Mutating a nanobody against the ParE protein

The target was plasmid stabilization system protein ParE from Flavobacteriaceae.

Target sequence: MSYNTVASSLANTSYLNNIEYLDLYWSEKEIVRFIKKTEAIISVLKEAPKTFKTWHVDTTIHCIEIEKQITLYYEIQENTVYLLLFFTNHQNPEKLQELLLG

Starting nanobody, numbered sequentially along the chain: EVQLVESGGGLVQPGGSLRLSCAASGFDFKYFAMSWVRQAPGKGLEWVSYILQIFDSTNYADSVKGRFTISRDNSKNTLYLQMNSLRAEDTASYYCARYLGGRRYFAVWGQGTLVTVSS

Folding the sequences together gives this model.
């Protein structure tokens, strides 16, 4: 069974911001690794989107740590996985609720 | 060594079309977002468009939306910009760049290709 995947505007922006962060503080190798892990996770989501845990604040939202500092939040609507946010874990945790729920 | 080489610029009449190409070498092209940026004579840099390496996601500046189309061919390590319905205000040097998001330009960008739109 295969799901469609759709990235929100916030997901696109936060994805790019995380690449910018990796380029600023890390190397091209870390950027490539992040991209490859993201692609692998999206492949899992297309087949089994309920595999990863739910977010404790809103259990309709799922999350998965891509890197130690970057977590992907997503939701499932019918046959579509909606990528919501690539959150950088060094940010204020109160900002997470604001971005996803606010 | 990382290289981006733009081509396809030239003189064109208003309403005309051009297709710009950007040949990339020296890095894993398919793993990077790419962007077009332009600079009109005597003006600052203006972001034109980007294309992500995943999600098939593209985005455009309002000034070109509906007229320009960004695309990429990862098998040829090439980025494209199809420019239709060209206007005099599109006259600029066009640069391709690795795109990092936000207001940041990539550390790597090409020499540019000049597009002149005049009657």
């Amino acid at each position: 069974m295969s799901y469609n995947t759709v990235a929100s505007s916030l997901a696109n922006t936060s994805y790019l911001n995380n690449i910018e962060y990796l380029d600023l503080y890390w190397s091209e190798k870390e950027i490539v690794r992040f991209i490859k892990k993201t692609e692998a996770i999206i492949s899992v989501l297309k087949e089994a989107p309920k595999t990863f845990k739910t977010w404790h604040v809103d259990t309709t939202i799922h999350c998965i740590e891509i890197e130690k500092q970057i977590t992907l939040y997503y939701e499932i609507q019918e046959n579509t996985v909606y990528l919501l946010l690539f959150f950088t874990n060094h940010q204020n945790p109160e900002k997470l609720q604001e971005l996803l729920l606010g | 060594e990382v290289q981006l080489v733009e081509s396809g610029g030239g003189l064109v009449q208003p309403g005309g079309s051009l297709r710009l190409s950007c040949a990339a070498s020296g890095f894993d092209f398919k793993y990077f977002a790419m962007s077009w940026v332009r600079q009109a004579p005597g003006k600052g840099l203006e972001w034109v468009s980007y294309i992500l390496q995943i999600f098939d996601s593209t985005n455009y500046a309002d000034s070109v939306k509906g007229r320009f189309t960004i695309s990429r061919d990862n098998s040829k390590n090439t980025l494209y910009l199809q420019m239709n319905s060209l206007r005099a205000e599109d006259t600029a040097s066009y640069y391709c760049a690795r795109y990092l998001g936000g207001r940041r330009y990539f550390a790597v960008w090409g020499q540019g290709t000049l597009v002149t739109v005049s009657s």

All structures and binding outcomes here were computed predictions, not measurements.

The first mutant changed the binder's arginine 104 to isoleucine in CDR3, where the arginine had rested against target Glu20 and Leu24. Its predicted hold on the target was about the same, so the starting design was kept. Ile104 made no steady contact, but binder Arg103 formed a salt bridge with target Asp23, perhaps compensating.

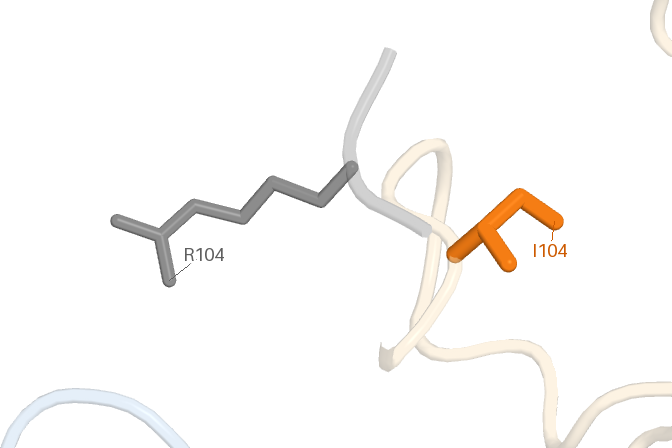
Arginine 104 to isoleucine, with the old side chain gray and the new orange; target residues, blue in these close-ups, are too distant to appear here. Only one of the repeated predictions is pictured each time, with dashes for its possible hydrogen bonds; the text follows the consensus of the predictions, so the two can differ.

The next mutant combined phenylalanine 32 to valine in CDR1 with phenylalanine 55 to valine in CDR2. The first ring had touched target Glu28, and the second a largely hydrophobic patch of target Ala7, Tyr15, Ile42, Leu83 and Phe86. Predicted engagement waned, and no reliable pose emerged. Valine may have been too short at either site.

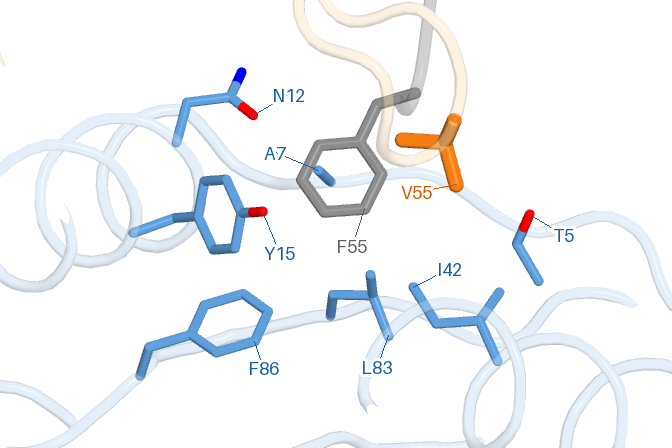
Phenylalanine 55 to valine, with target Ala7, Tyr15, Ile42, Leu83 and Phe86.

Tyrosine 50 to glutamate, in CDR2, was paired with arginine 98 to glutamate, in CDR3. The tyrosine had lain against target Leu16, and the arginine had formed a salt bridge with target Glu28. The pair seemed unfavorable to predicted binding, and the binder could not be placed with confidence. A charge beside leucine and an acid facing another acid were both plausible costs.

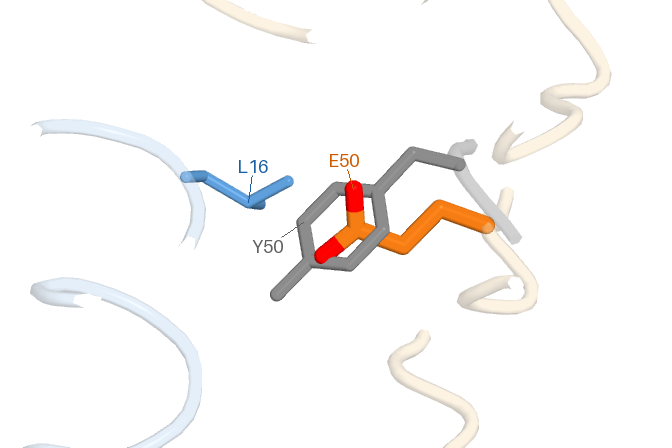
Tyrosine 50 to glutamate, with target Leu16.

Tyrosine 50 to lysine came with glycine 101 to valine, replacing the ring on target Leu16 and a CDR3 residue that grazed target Leu16 and Glu20. This mutant showed reduced predicted binding, with no dependable pose. Positive charge may have suited position 50 no better than negative charge, though the valine could have contributed.

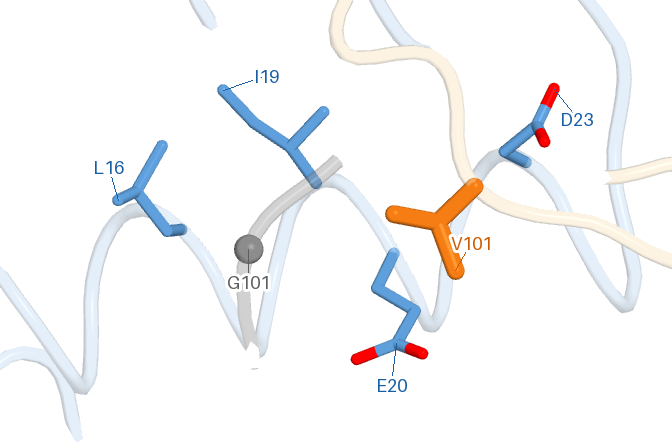
Glycine 101 to valine laid onto the earlier pose, with target Leu16, Ile19, Glu20 and Asp23.

Arginine 98 to glutamine and arginine 104 to serine replaced the residues meeting target Glu28 and target Glu20 and Leu24, respectively. The modelled hold was weaker and the pose uncertain. Since Arg104 had been dispensable alone, the salt bridge from Arg98 was the likelier loss, although removing two positive charges near an acidic surface may also have mattered.

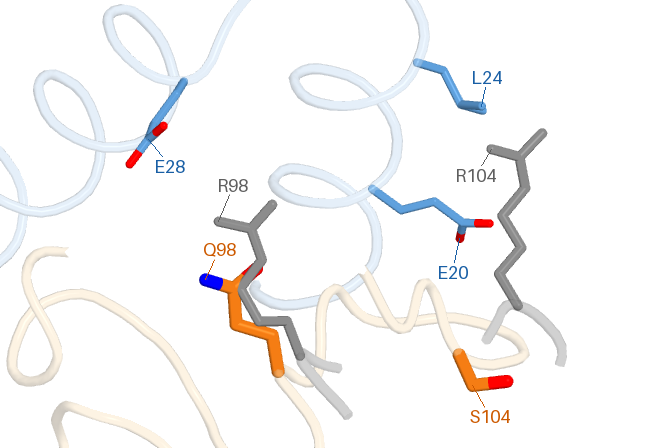
Arginine 98 to glutamine and arginine 104 to serine, with target Glu20, Leu24 and Glu28.

Tyrosine 50 to phenylalanine removed only the hydroxyl from the ring on target Leu16. Predicted engagement intensified, making this the best design so far. The ring stayed on Leu16 while the pose shifted. Binder Tyr31 reached target Glu39, binder Phe32 traded target Glu28 for Ile35, and binder Ile54 reached target Ile42, while binder Gln53 lost its packing on target Tyr15 and Ile35. A less polar ring probably suited the leucine, consistent with the results for charged residues here.

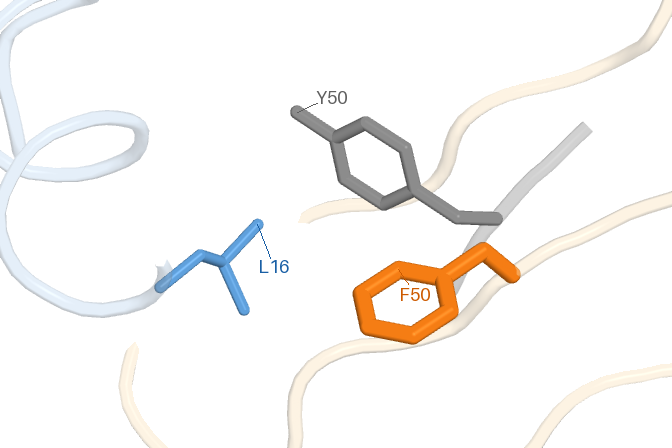
Tyrosine 50 to phenylalanine, with target Leu16.

On that background, aspartate 28 to threonine altered a CDR1 residue that only brushed target Lys36. The mutation appeared unfavorable to predicted binding. Thr28 found no stable partner, and in a shifted pose binder Phe32, Leu52 and Ile54 lost contact with target Ile35, Tyr15 and Ile42, respectively, although other contacts formed. The aspartate may have offered a loose attraction to the lysine or helped shape its loop.

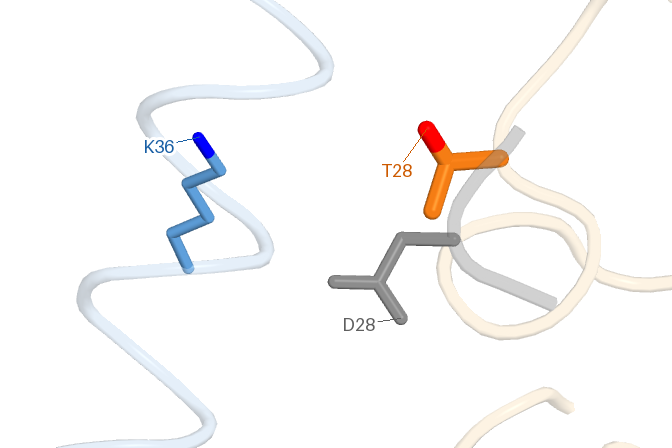
Aspartate 28 to threonine, with target Lys36.

Leucine 52 to isoleucine, in CDR2, was joined by leucine 100 to methionine, in CDR3. Leu52 had touched target Tyr15 and Leu16, and Leu100 had by now settled on target Glu28 and Ile31. The mutant showed improved predicted binding and became the best design so far. Ile52 kept both partners and added target Asn12, while Met100 made a backbone hydrogen bond to target Glu20. The pose moved again, bringing binder Tyr31 onto target Val32 and Ile35 but off Glu39. Differently shaped hydrophobic residues may have seated the loops better, but neither could be credited alone.

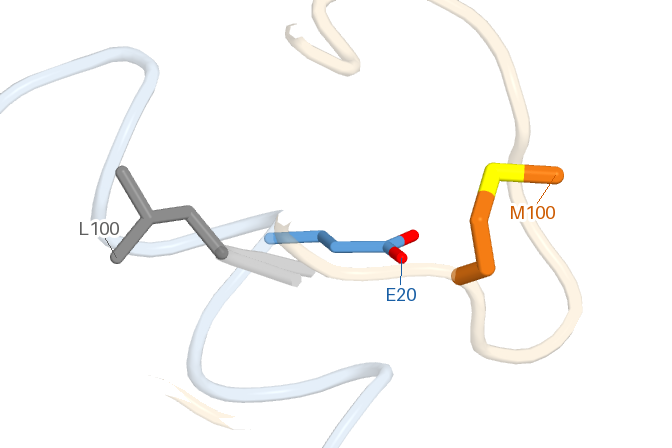
Leucine 100 to methionine, with the old binder laid onto the new pose beside target Glu20.

Tyrosine 31 to phenylalanine and phenylalanine 32 to tyrosine exchanged the CDR1 rings. Tyr31 had covered target Val32, Ile35 and Lys36, and Phe32 had covered target Glu28, Ile31, Val32 and Ile35. The predicted hold was weaker. Tyr32 gained a hydrogen bond to Glu28 but left Ile31 and Ile35, Phe31 left Val32, and binder Ile54 also left Ile35. The new bond apparently did not repay the lost hydrophobic packing on this helix.

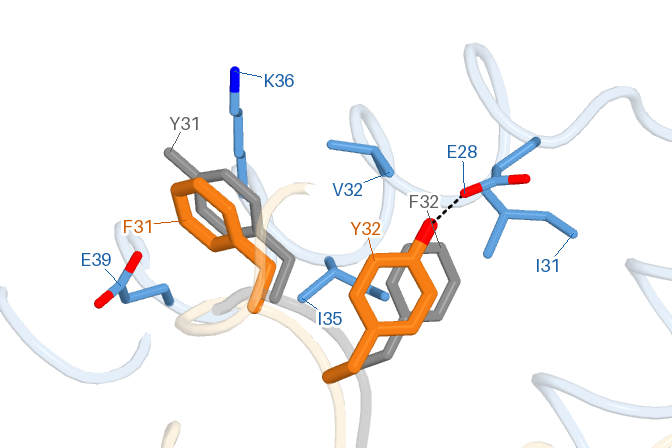
Tyrosine 31 to phenylalanine and phenylalanine 32 to tyrosine, with target Glu28, Ile31, Val32, Ile35 and Lys36.

Glycine 101 to isoleucine added a side chain where the backbone had hydrogen bonded to target Glu20. Predicted engagement persisted essentially unchanged, and the mutation was not retained. Ile101 leaned on target Leu16 instead, possibly an even trade.

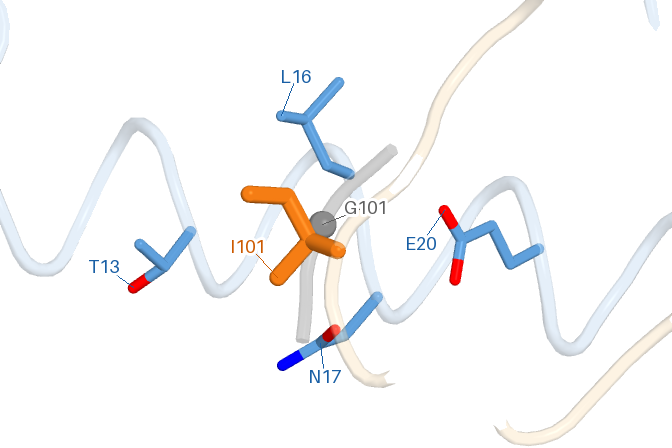
Glycine 101 to isoleucine, with target Thr13, Leu16, Asn17 and Glu20.

Tyrosine 31 to glutamate accompanied phenylalanine 55 to isoleucine, replacing the ring on target Val32, Ile35 and Lys36 and the ring in the patch around target Tyr15. The combination seemed strongly unfavorable to predicted binding. Glu31 kept only Ile35 and sat near the like charge of target Glu39, while Ile55 stayed in the patch but lost target Ile42. Repulsion and thinner packing probably outweighed a new hydrogen bond from binder Asp56 to target Thr5.

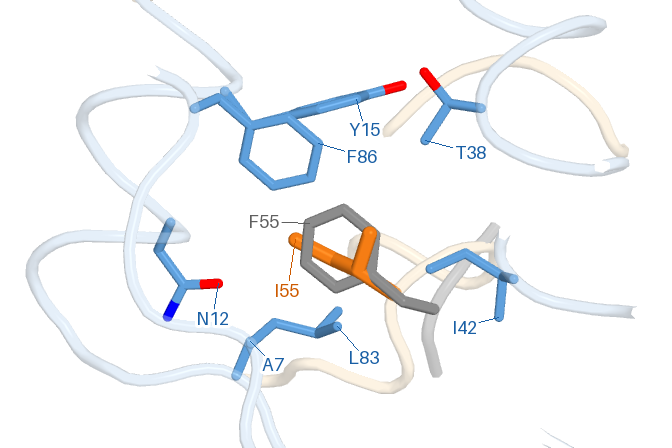
Phenylalanine 55 to isoleucine, with target Ala7, Tyr15, Ile42, Leu83 and Phe86.

Tyrosine 31 to glutamate was then paired with tyrosine 99 to arginine, in CDR3, where the ring had rested on target Ile19, Glu20 and Asp23. This mutant showed greatly reduced predicted binding and gave no trustworthy pose. Two large losses sharing Glu31 pointed to that residue, though it was never tested alone.

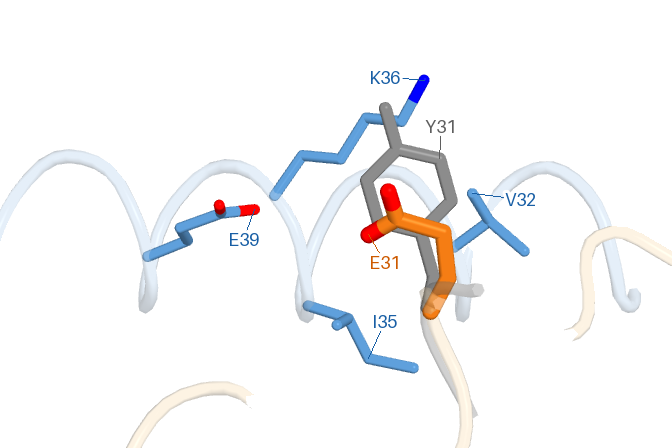
Tyrosine 31 to glutamate, with target Val32, Ile35, Lys36 and Glu39.

Aspartate 56 to methionine changed a CDR2 residue that formed a salt bridge with target Lys46. The computed hold was weaker. Met56 made no lasting contact, suggesting that the charge pair had been useful.

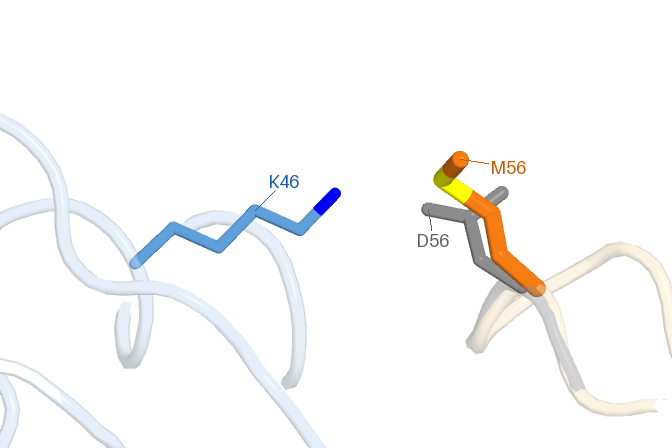
Aspartate 56 to methionine, with target Lys46.

Glycine 101 to threonine revisited the residue whose backbone bonded to target Glu20. Modelled engagement remained about level, and glycine stayed. Thr101 only skimmed target Leu16 and Glu20. Tolerance of both threonine and isoleucine suggested that the earlier loss with valine owed more to the accompanying Lys50.

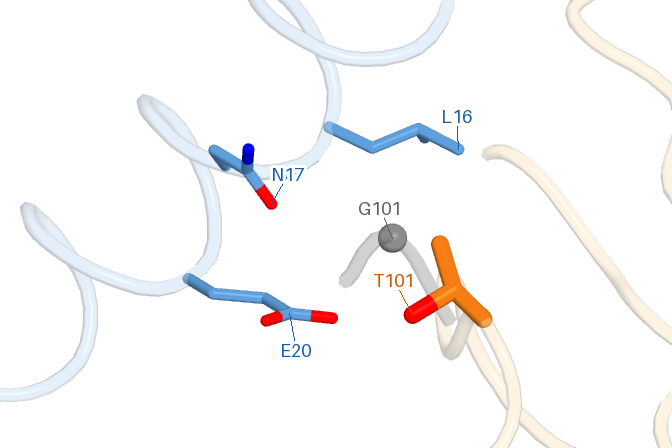
Glycine 101 to threonine, with target Leu16, Asn17 and Glu20.

Arginine 98 to glutamate was combined with arginine 104 to methionine. Arg98 had still paired with target Glu28, whereas Arg104 had only just reached target Glu20. The pair appeared unfavorable to predicted binding. Neither new residue held a steady contact. Every mutant lacking Arg98 had fared worse, which implicated its salt bridge, although each carried a second mutation.

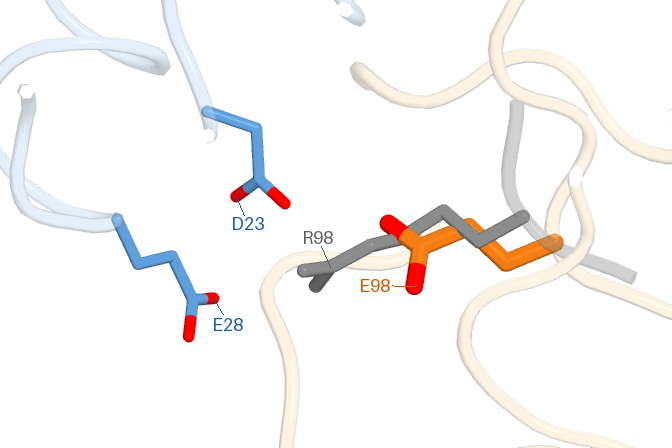
Arginine 98 to glutamate, with target Asp23 and Glu28.

Isoleucine 52 to leucine came with arginine 103 to glycine, in CDR3. Ile52 had contacted target Asn12, Tyr15 and Leu16, and the backbone of Arg103 had bonded to target Glu20. The mutant showed sharply reduced predicted binding, without a credible pose. Leucine had been tolerated earlier, so a more flexible, less positive CDR3 was a plausible cause, but the effects could not be separated.

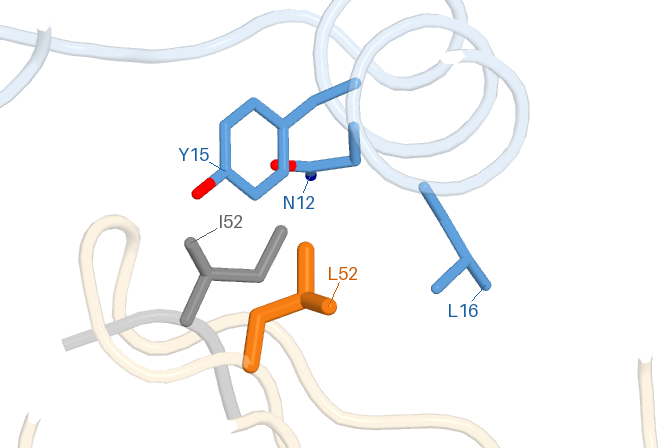
Isoleucine 52 to leucine, with target Asn12, Tyr15 and Leu16.

Phenylalanine 55 to leucine was paired with tyrosine 99 to glutamine, replacing the ring in the hydrophobic patch and the ring on target Ile19, Glu20 and Asp23. The predicted hold was stronger, and both mutations were kept. Leu55 retained target Ala7, Tyr15 and Phe86 but gave up Ile42 and Leu83, and Gln99 lay against target Leu16. Target Glu20 gained backbone hydrogen bonds from binder Met100 and Gly102 and packing from binder Tyr105. Contacts at position 55 did not explain the gain; a smaller residue at 99 may have let CDR3 settle closer, though neither mutation was isolated.

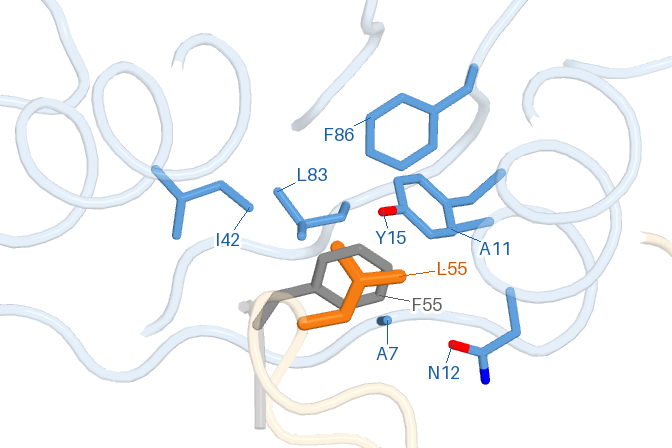
Phenylalanine 55 to leucine, with target Ala7, Tyr15, Ile42, Leu83 and Phe86.

This was the best design overall, with a confidently modelled interface and far better predicted binding than the start. It carried Phe50, Ile52, Leu55, Gln99 and Met100.

Final nanobody: EVQLVESGGGLVQPGGSLRLSCAASGFDFKYFAMSWVRQAPGKGLEWVSFIIQILDSTNYADSVKGRFTISRDNSKNTLYLQMNSLRAEDTASYYCARQMGGRRYFAVWGQGTLVTVSS

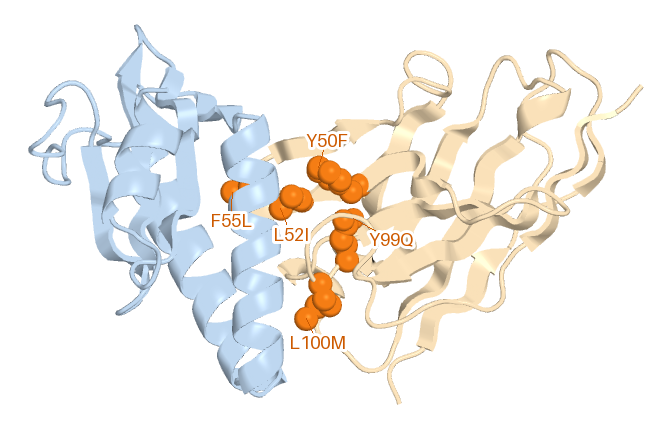
The final complex, with the target pale blue, the binder pale orange and the mutated side chains as orange spheres.

The predictions favored a hydrophobic center supported by matched charges. In CDR1, binder Tyr31 and Phe32 covered the target helix around Val32 and Ile35. In CDR2, they favored a nonpolar ring at 50 and hydrophobic residues at 52, 54 and 55, against target Asn12, Tyr15, Leu16 and Phe86. In CDR3, binder Gln99 and Met100 accompanied backbone bonding to target Glu20, while positions 101 and 104 tolerated some change. The predictions also favored keeping binder Arg98 opposite target Glu28, binder Asp56 opposite target Lys46, and binder Asp28. They argued against exchanging the CDR1 rings and, on the evidence of double mutants only, against charge at 50, an acid at 31 or 98, valine at 32 or 55, and glycine at 103.